Our target is a bacterial transcriptional regulator of the Fis family, or possibly one domain of it.

Target sequence: MEQNISVNYPESLASSLKMNSSEFSNEMKNISLVKLYEIGRISSTLASKVLKITRLDFLDLLQKYKVSYFANGLESELENDFANA

The site is mostly helical. It offers aromatic and aliphatic side chains, including Leu59, Leu62, Tyr69 and Phe70, among serines and charged residues. We approach it with a helical minibinder of 92 residues.

Starting sequence: SDSETEEERFERLLREAEKAMEKFADAYKKAKKDPKKNIEELDDAAHGLIRVLLKLFPEDEDIYAYVREHLSKINPKAAKLFLKILEKFFRN

In silico complex, binder last:
């Protein structure tokens, strides 16, 4: 049986962002899993499973949070491809 | 409502994929000429192409096969880059 982890934030933080508790919790899950994907710690498949969304929805989250395909480890390959053109 | 058949949906998505591949290949050519100004457009075009391919094909292997066959006919170097992008998106 899988166990869950809780992370606590002050309610005043959510209020200052004009979010209720559910909105704040969902936003923190989205941001954290998108960031873990961005830095290479998890796959898009695992992130989608944890968030209970499709890979298509996860792709939309990446776009929402401005995650680029060229930022981490692909930029040198892009420069090589352009140089060989 | 517009009752689109499964076949009509598939054909529509194929047309969308063709447009998305052309947009990606065009963005690739622009980024090659002026990378600092066109990387965001190339990134956006990659998002759009991945989006339509995910709608078309449930299996990742079919996505790779489609790109190898069709995008390479438009621009083989753009196809090479896009396959690297797919590897990054799908890897565990």
């Amino acid at each position: 049986m899988e166990q869950n982890i809780s992370v606590n934030y002050p309610e005043s933080l959510a209020s200052s962002l004009k979010m209720n508790s559910s909105e704040f919790s969902n936003e923190m899950k989205n941001i954290s899993l998108v960031k873990l994907y961005e830095i290479g710690r998890i796959s898009s498949t695992l992130a989608s499973k944890v968030l209970k969304i499709t890979r298509l929805d996860f792709l939309d989250l990446l776009q929402k949070y401005k995650v680029s395909y060229f930022a981490n480890g692909l930029e040198s390959e892009l420069e090589n491809d352009f140089a060989n053109a | 409502s517009d009752s689109e058949t499964e076949e009509e949906r598939f054909e529509r998505l194929l047309r969308e994929a063709e447009k998305a591949m052309e947009k990606f290949a065009d963005a690739y050519k622009k980024a090659k000429k002026d990378p600092k100004k066109n990387i965001e457009e190339l990134d956006d075009a990659a998002h759009g192409l991945i989006r339509v391919l995910l709608k078309l094909f449930p299996e990742d292997e079919d996505i790779y096969a489609y790109v190898r066959e069709h995008l390479s006919k438009i621009n083989p170097k753009a196809a090479k880059l896009f396959l690297k992008i797919l590897e990054k998106f799908f890897r565990n």

Every structure and every change in binding here is a computer prediction, with nothing measured. Each design is compared with the parent sequence, meaning the best one so far.

We begin in the binder's second helix. Think of lysine in place of Arg51 as neutral for predicted binding. Arginine touches the target's Leu56, hydrogen bonds to Gln63 and forms a salt bridge with its Asp60. Lysine keeps only the bridge and leans on Leu59, apparently an even trade. The parent stays.

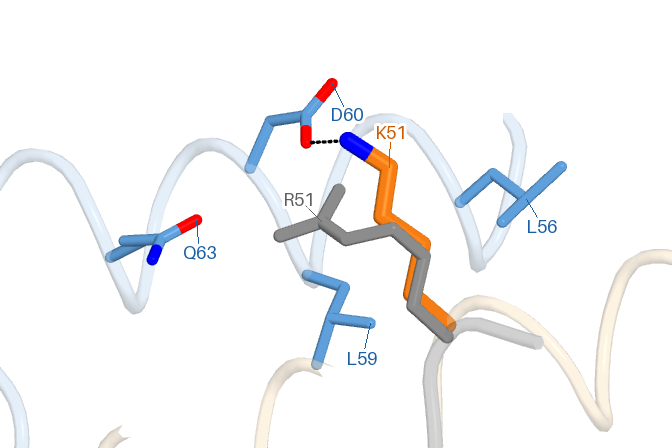
Lysine (orange) replaces Arg51 (gray) near the target's Leu56, Leu59, Asp60 and Gln63 (blue). Throughout, dashed lines are the polar contacts of just the one model drawn; the text goes by what most predictions agree on, which may be fewer bonds.

Relative to the parent, glutamate in place of Lys88 with tyrosine in place of Phe90 seems to disfavor the modelled complex. Glutamate finds a hydrogen bond to the target's Asn72, which lysine only grazed, but tyrosine largely gives up phenylalanine's packing against Arg55. The charge reversal or the lost packing could be responsible, and we keep neither substitution.

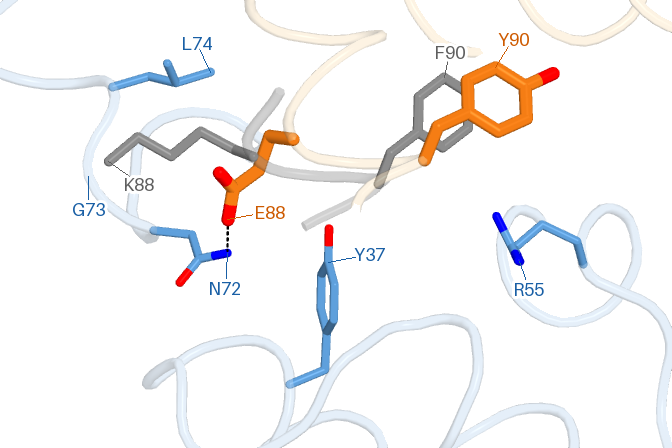
Glutamate at 88 and tyrosine at 90, with the target's Tyr37, Arg55 and Asn72.

Built into the second helix, lysine in place of Ile39 tightens predicted binding. Isoleucine lay against the target's Phe70 and Leu78, while lysine, whose long carbon stem can also pack, meets Leu74. Nearby, the binder's Pro35 leaves Phe82 for the target's Leu74, Glu75 and Leu78. The gain may come from this resettling, and the design becomes our parent sequence.

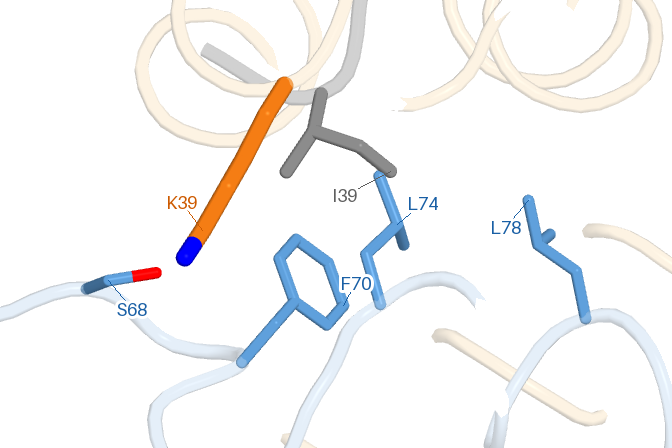
Lysine in place of Ile39, with the target's Phe70, Leu74 and Leu78.

On this new parent, think of lysine in place of Arg51 as a neutral substitution in the model. It loses the target's Leu56 but retains Leu59 and the bridge to Asp60, so either positive side chain seems to serve. Arginine stays.

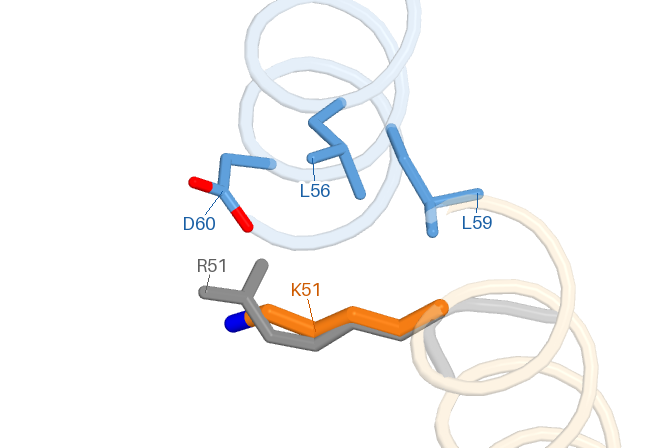
Lysine in place of Arg51, beside the target's Leu56, Leu59 and Asp60.

In the fourth helix, tryptophan in place of Phe89 appears to leave predicted complex formation unaffected. Phenylalanine sits among the target's Tyr37, Ser44, Leu59 and Leu62, with its backbone hydrogen bonded to Ser44. The larger ring keeps all this, reaches Phe58 and adds a side-chain hydrogen bond to Ser44. Those additions bring no clear benefit, so the parent stands.

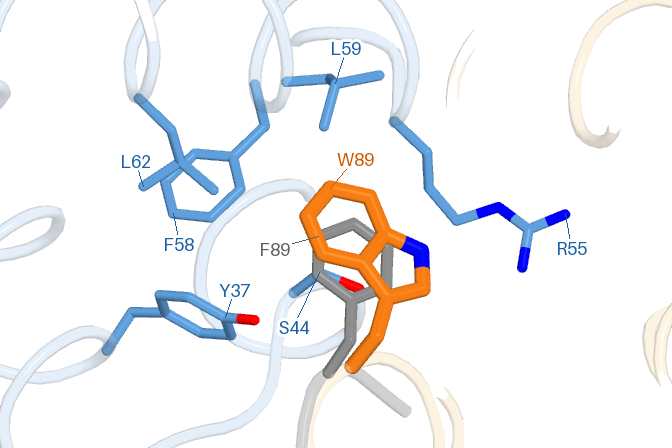
Tryptophan in place of Phe89, among the target's Tyr37, Ser44, Phe58, Leu59 and Leu62.

At the binder's C terminus, aspartate in place of Asn92 preserves computed binding. Asparagine only brushes the target's Arg41 and Ser43, and aspartate only brushes Ser43 and Thr45. So loose a contact probably makes the charge unimportant, and we leave the parent alone.

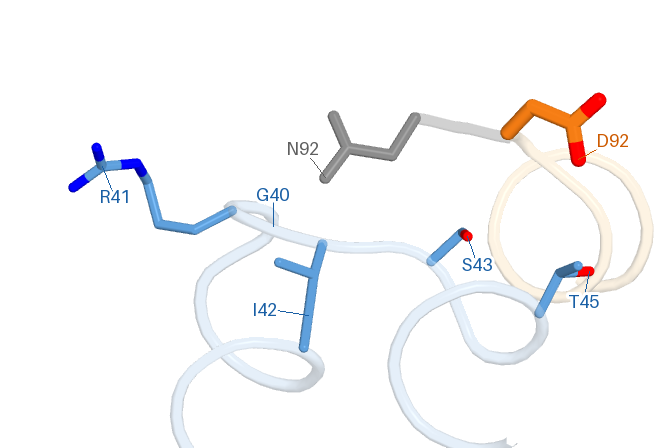
Aspartate in place of Asn92, near the target's Arg41, Ser43 and Thr45.

Think of valine in place of Leu42, in the second helix, as making no real difference to expected binding. Both hydrophobic side chains rest on the target's Phe70 and Leu74, so the shorter one seems sufficient. Elsewhere, the binder's Lys88 trades a hydrogen bond to the target's Glu38 backbone for a salt bridge with Glu77. We retain leucine.

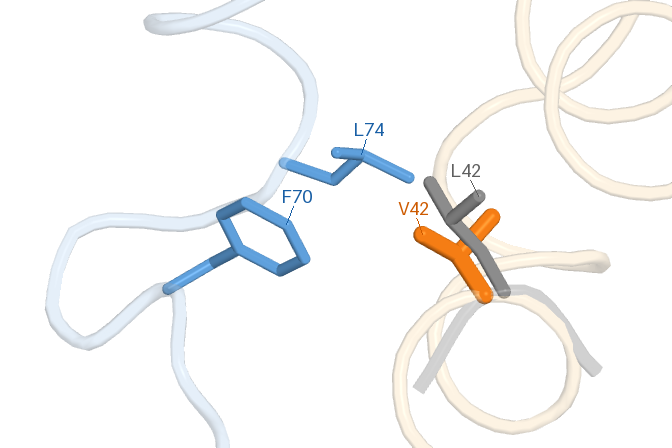
Valine in place of Leu42, against the target's Phe70 and Leu74.

Against the parent, proline in place of Asp43 with valine in place of Leu81 strongly disfavors the predicted complex. Aspartate hydrogen bonds to the target's Ser68 and the backbone of Tyr69. Proline merely touches Phe70, and it can strain a helix. Valine, in the fourth helix, loses leucine's packing on the target's Phe70 and Glu77, and the binder's Pro35 comes away too. This design cannot separate the two substitutions, and both are dropped.

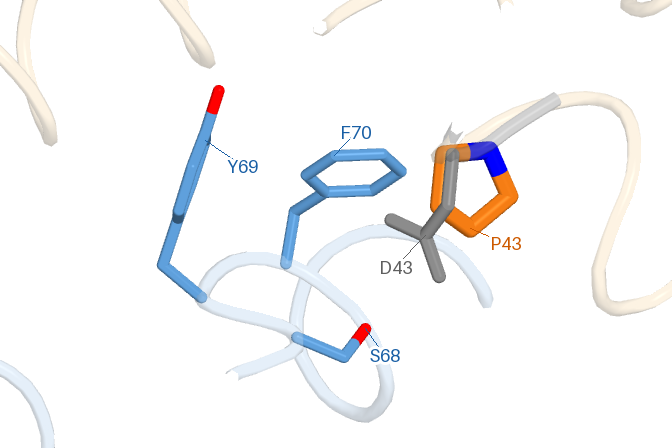
Proline in place of Asp43, beside the target's Ser68, Tyr69 and Phe70.

Introduced alone, asparagine in place of Leu81 maintains predicted binding. It also gives up the target's Phe70 and Glu77, scarcely reaching Leu74, while the binder's Phe24 comes into contact with Phe70. Leucine's packing thus looks dispensable, which casts suspicion on the proline we just saw. The parent is unchanged.

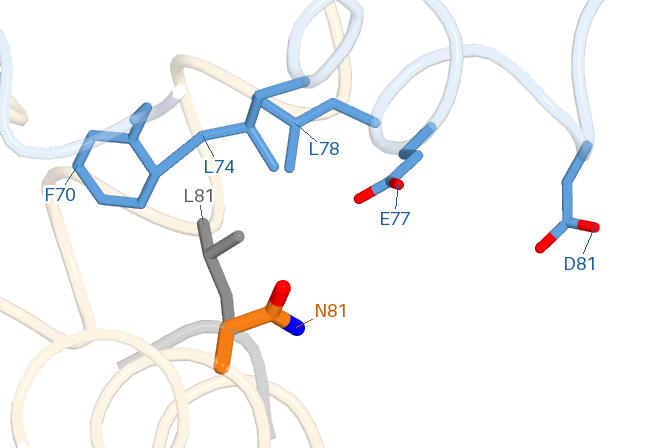
Asparagine in place of Leu81, near the target's Phe70, Leu74 and Glu77.

Think of threonine in place of Ala46, together with tryptophan in place of Phe89, as an upgrade to predicted binding. Threonine, in the second helix, sits on the target's Tyr69 as alanine did, perhaps filling the space better. Tryptophan makes the contacts we saw earlier and also reaches Arg55. Since tryptophan alone was neutral on this parent, threonine appears to make the difference, though it may need its partner. We carry both forward.

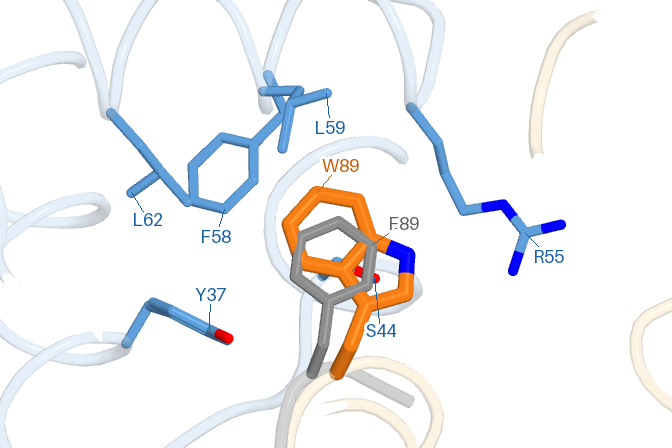
Tryptophan in place of Phe89, with the target's Tyr37, Ser44, Arg55, Phe58, Leu59 and Leu62.

Compared with that parent, valine in place of Asp43 sharply disfavors complex formation in the model. Like proline, valine touches the target's Phe70 but cannot make aspartate's hydrogen bonds to Ser68 and the Tyr69 backbone. The shared loss suggests that these bonds anchor the binder to this loop, and that hydrophobic contact cannot replace them. Aspartate stays.

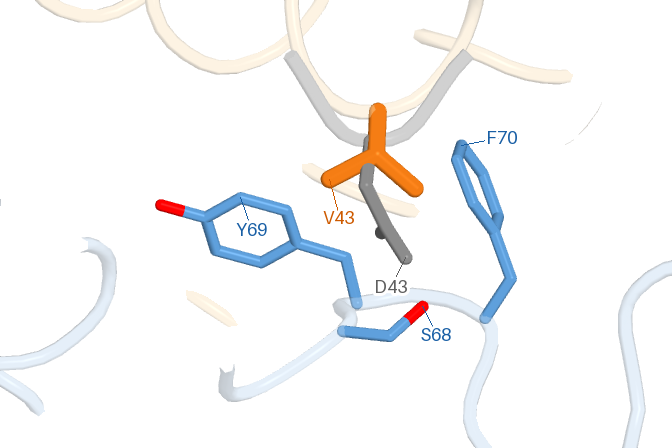
Valine in place of Asp43, facing the target's Ser68, Tyr69 and Phe70.

Placed at the start of the second helix, arginine in place of Pro35 loosens predicted binding. Arginine keeps the target's Glu75 and Leu78, adds Phe82 and forms a salt bridge with Glu75, as does the binder's Lys39. However, binder positions 35, 39 and 42 all lose the target's Leu74. Exposed salt bridges may be poor compensation for that packing, and we keep proline.

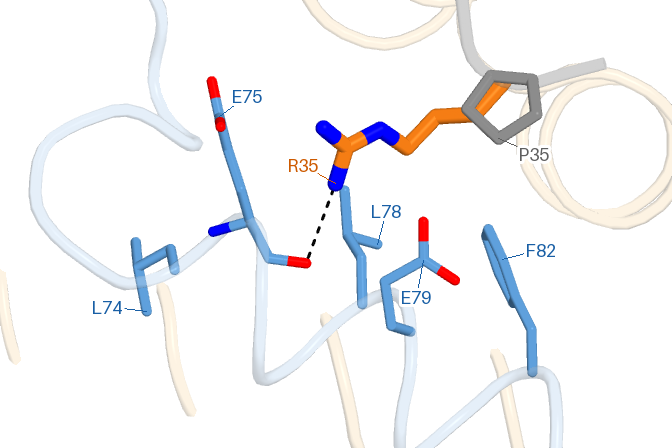
Arginine in place of Pro35, near the target's Leu74, Glu75, Leu78 and Phe82.

Think of glycine in place of Thr46 as a downgrade to computed binding. Without a side chain, the position hardly reaches the target's Tyr69, and the binder's Trp89 loses its side-chain bond to Ser44. New contacts from the binder's His47, Arg51 and Lys88 evidently fail to compensate. Glycine also tends to destabilize helices, but alanine, threonine and glycine together suggest that some bulk against Tyr69 helps. Threonine remains.

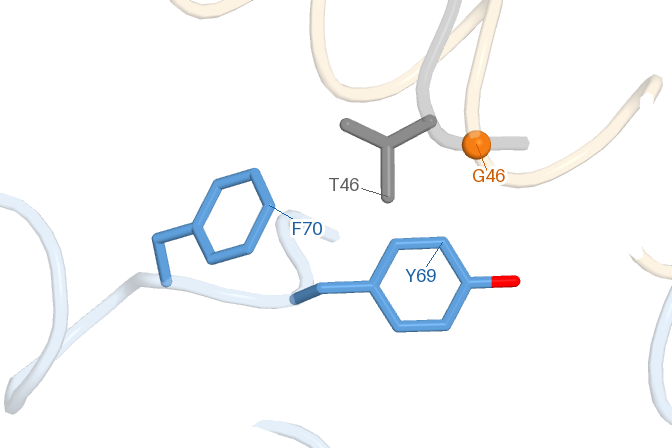
Glycine in place of Thr46, beside the target's Tyr69 and Phe70.

Relative to the parent, glycine in place of Arg91, in the binder's tail, seems to favor the predicted complex. Arginine's backbone hydrogen bonded to the target's Ser43, which glycine only skims, and the binder's Tyr28 loses a bond to the target's Asp81. The contacts do not explain the gain, though a small, flexible residue might let the tail settle more easily. This becomes the parent sequence.

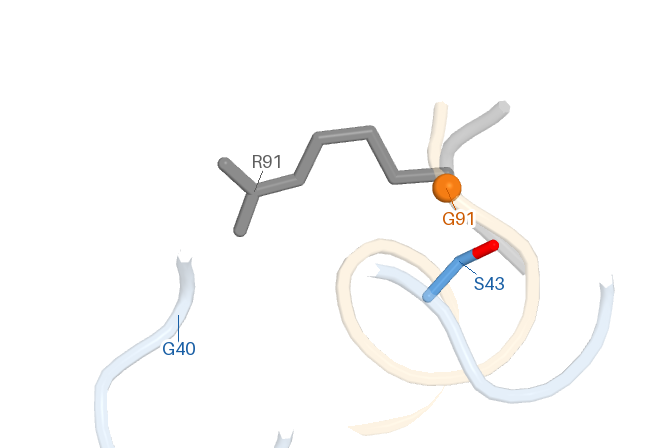
Glycine in place of Arg91, near the target's Gly40 and Ser43.

Put into that tail, leucine in place of Gly91 greatly weakens predicted binding. Glycine's light touch on the target's Ser43 gives way to no lasting contact. Despite some gains farther off, the binder's Trp89 loses the target's Arg55, and Lys88 loses its bond to the Tyr37 backbone. With both arginine and leucine faring worse than glycine, bulk or reduced flexibility here may unsettle the neighbors. We keep glycine.

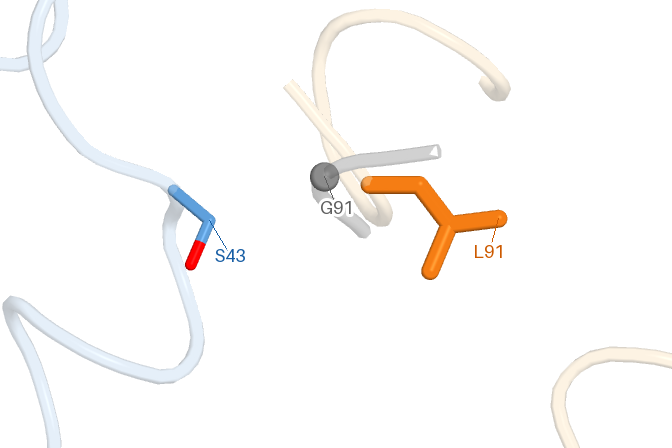
Leucine in place of Gly91, with the target's Ser43.

On the current parent, think of lysine in place of Arg51 as neutral for modelled binding. Both side chains touch the target's Leu59, but this time lysine loses the salt bridge to Asp60. That bridge may therefore matter less than it first appeared. The parent stands.

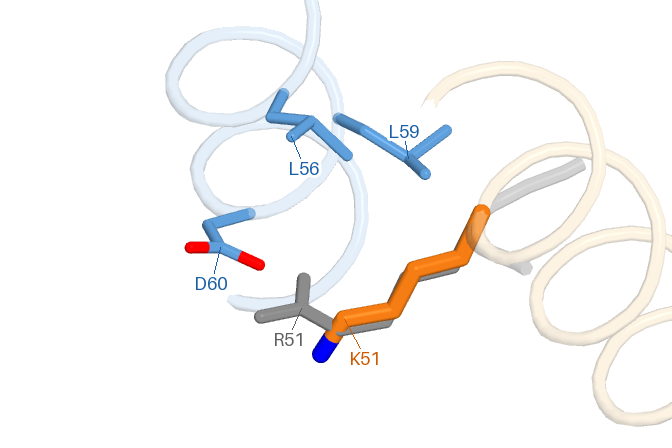
Lysine in place of Arg51, alongside the target's Leu56, Leu59 and Asp60.

The best design overall carries lysine in place of Ile39, threonine in place of Ala46, tryptophan in place of Phe89 and glycine in place of Arg91. It is predicted to bind far better than the starting sequence, and its interface is modelled with confidence.

Final sequence: SDSETEEERFERLLREAEKAMEKFADAYKKAKKDPKKNKEELDDATHGLIRVLLKLFPEDEDIYAYVREHLSKINPKAAKLFLKILEKWFGN

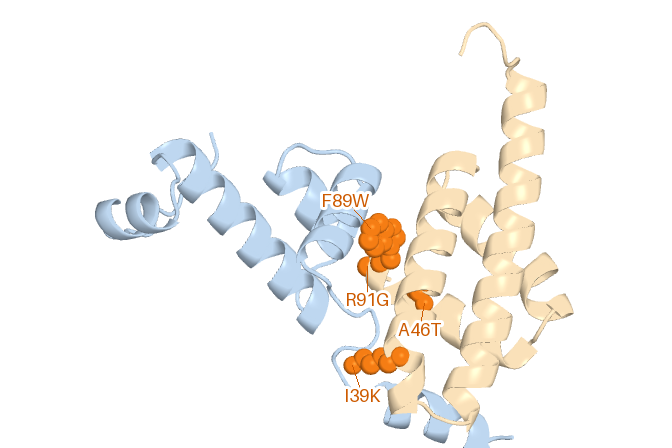
The final complex, with the target pale blue, the binder pale orange and the side chains that differ from the start as orange spheres.

So what does this target want from a binder? The predictions favor aspartate at binder position 43, hydrogen bonding to the target's Ser68 and Tyr69 backbone, and a modest side chain such as threonine at 46 against the Tyr69 ring. They favor proline at 35 and lysine at 39, which join a hydrophobic residue at 42 in covering the target's Leu74. A large aromatic at 89 fills the pocket by the target's Tyr37, Ser44, Leu59 and Leu62, with tryptophan preferred only in the company of Thr46. In the tail, they favor glycine at 91.

Binder positions 42, 51, 81 and 92 tolerate valine, lysine, asparagine and aspartate, respectively. The predictions argue against nonpolar replacements at 43, glycine at 46, arginine at 35, bulk at 91, and the pairing of glutamate at 88 with tyrosine at 90.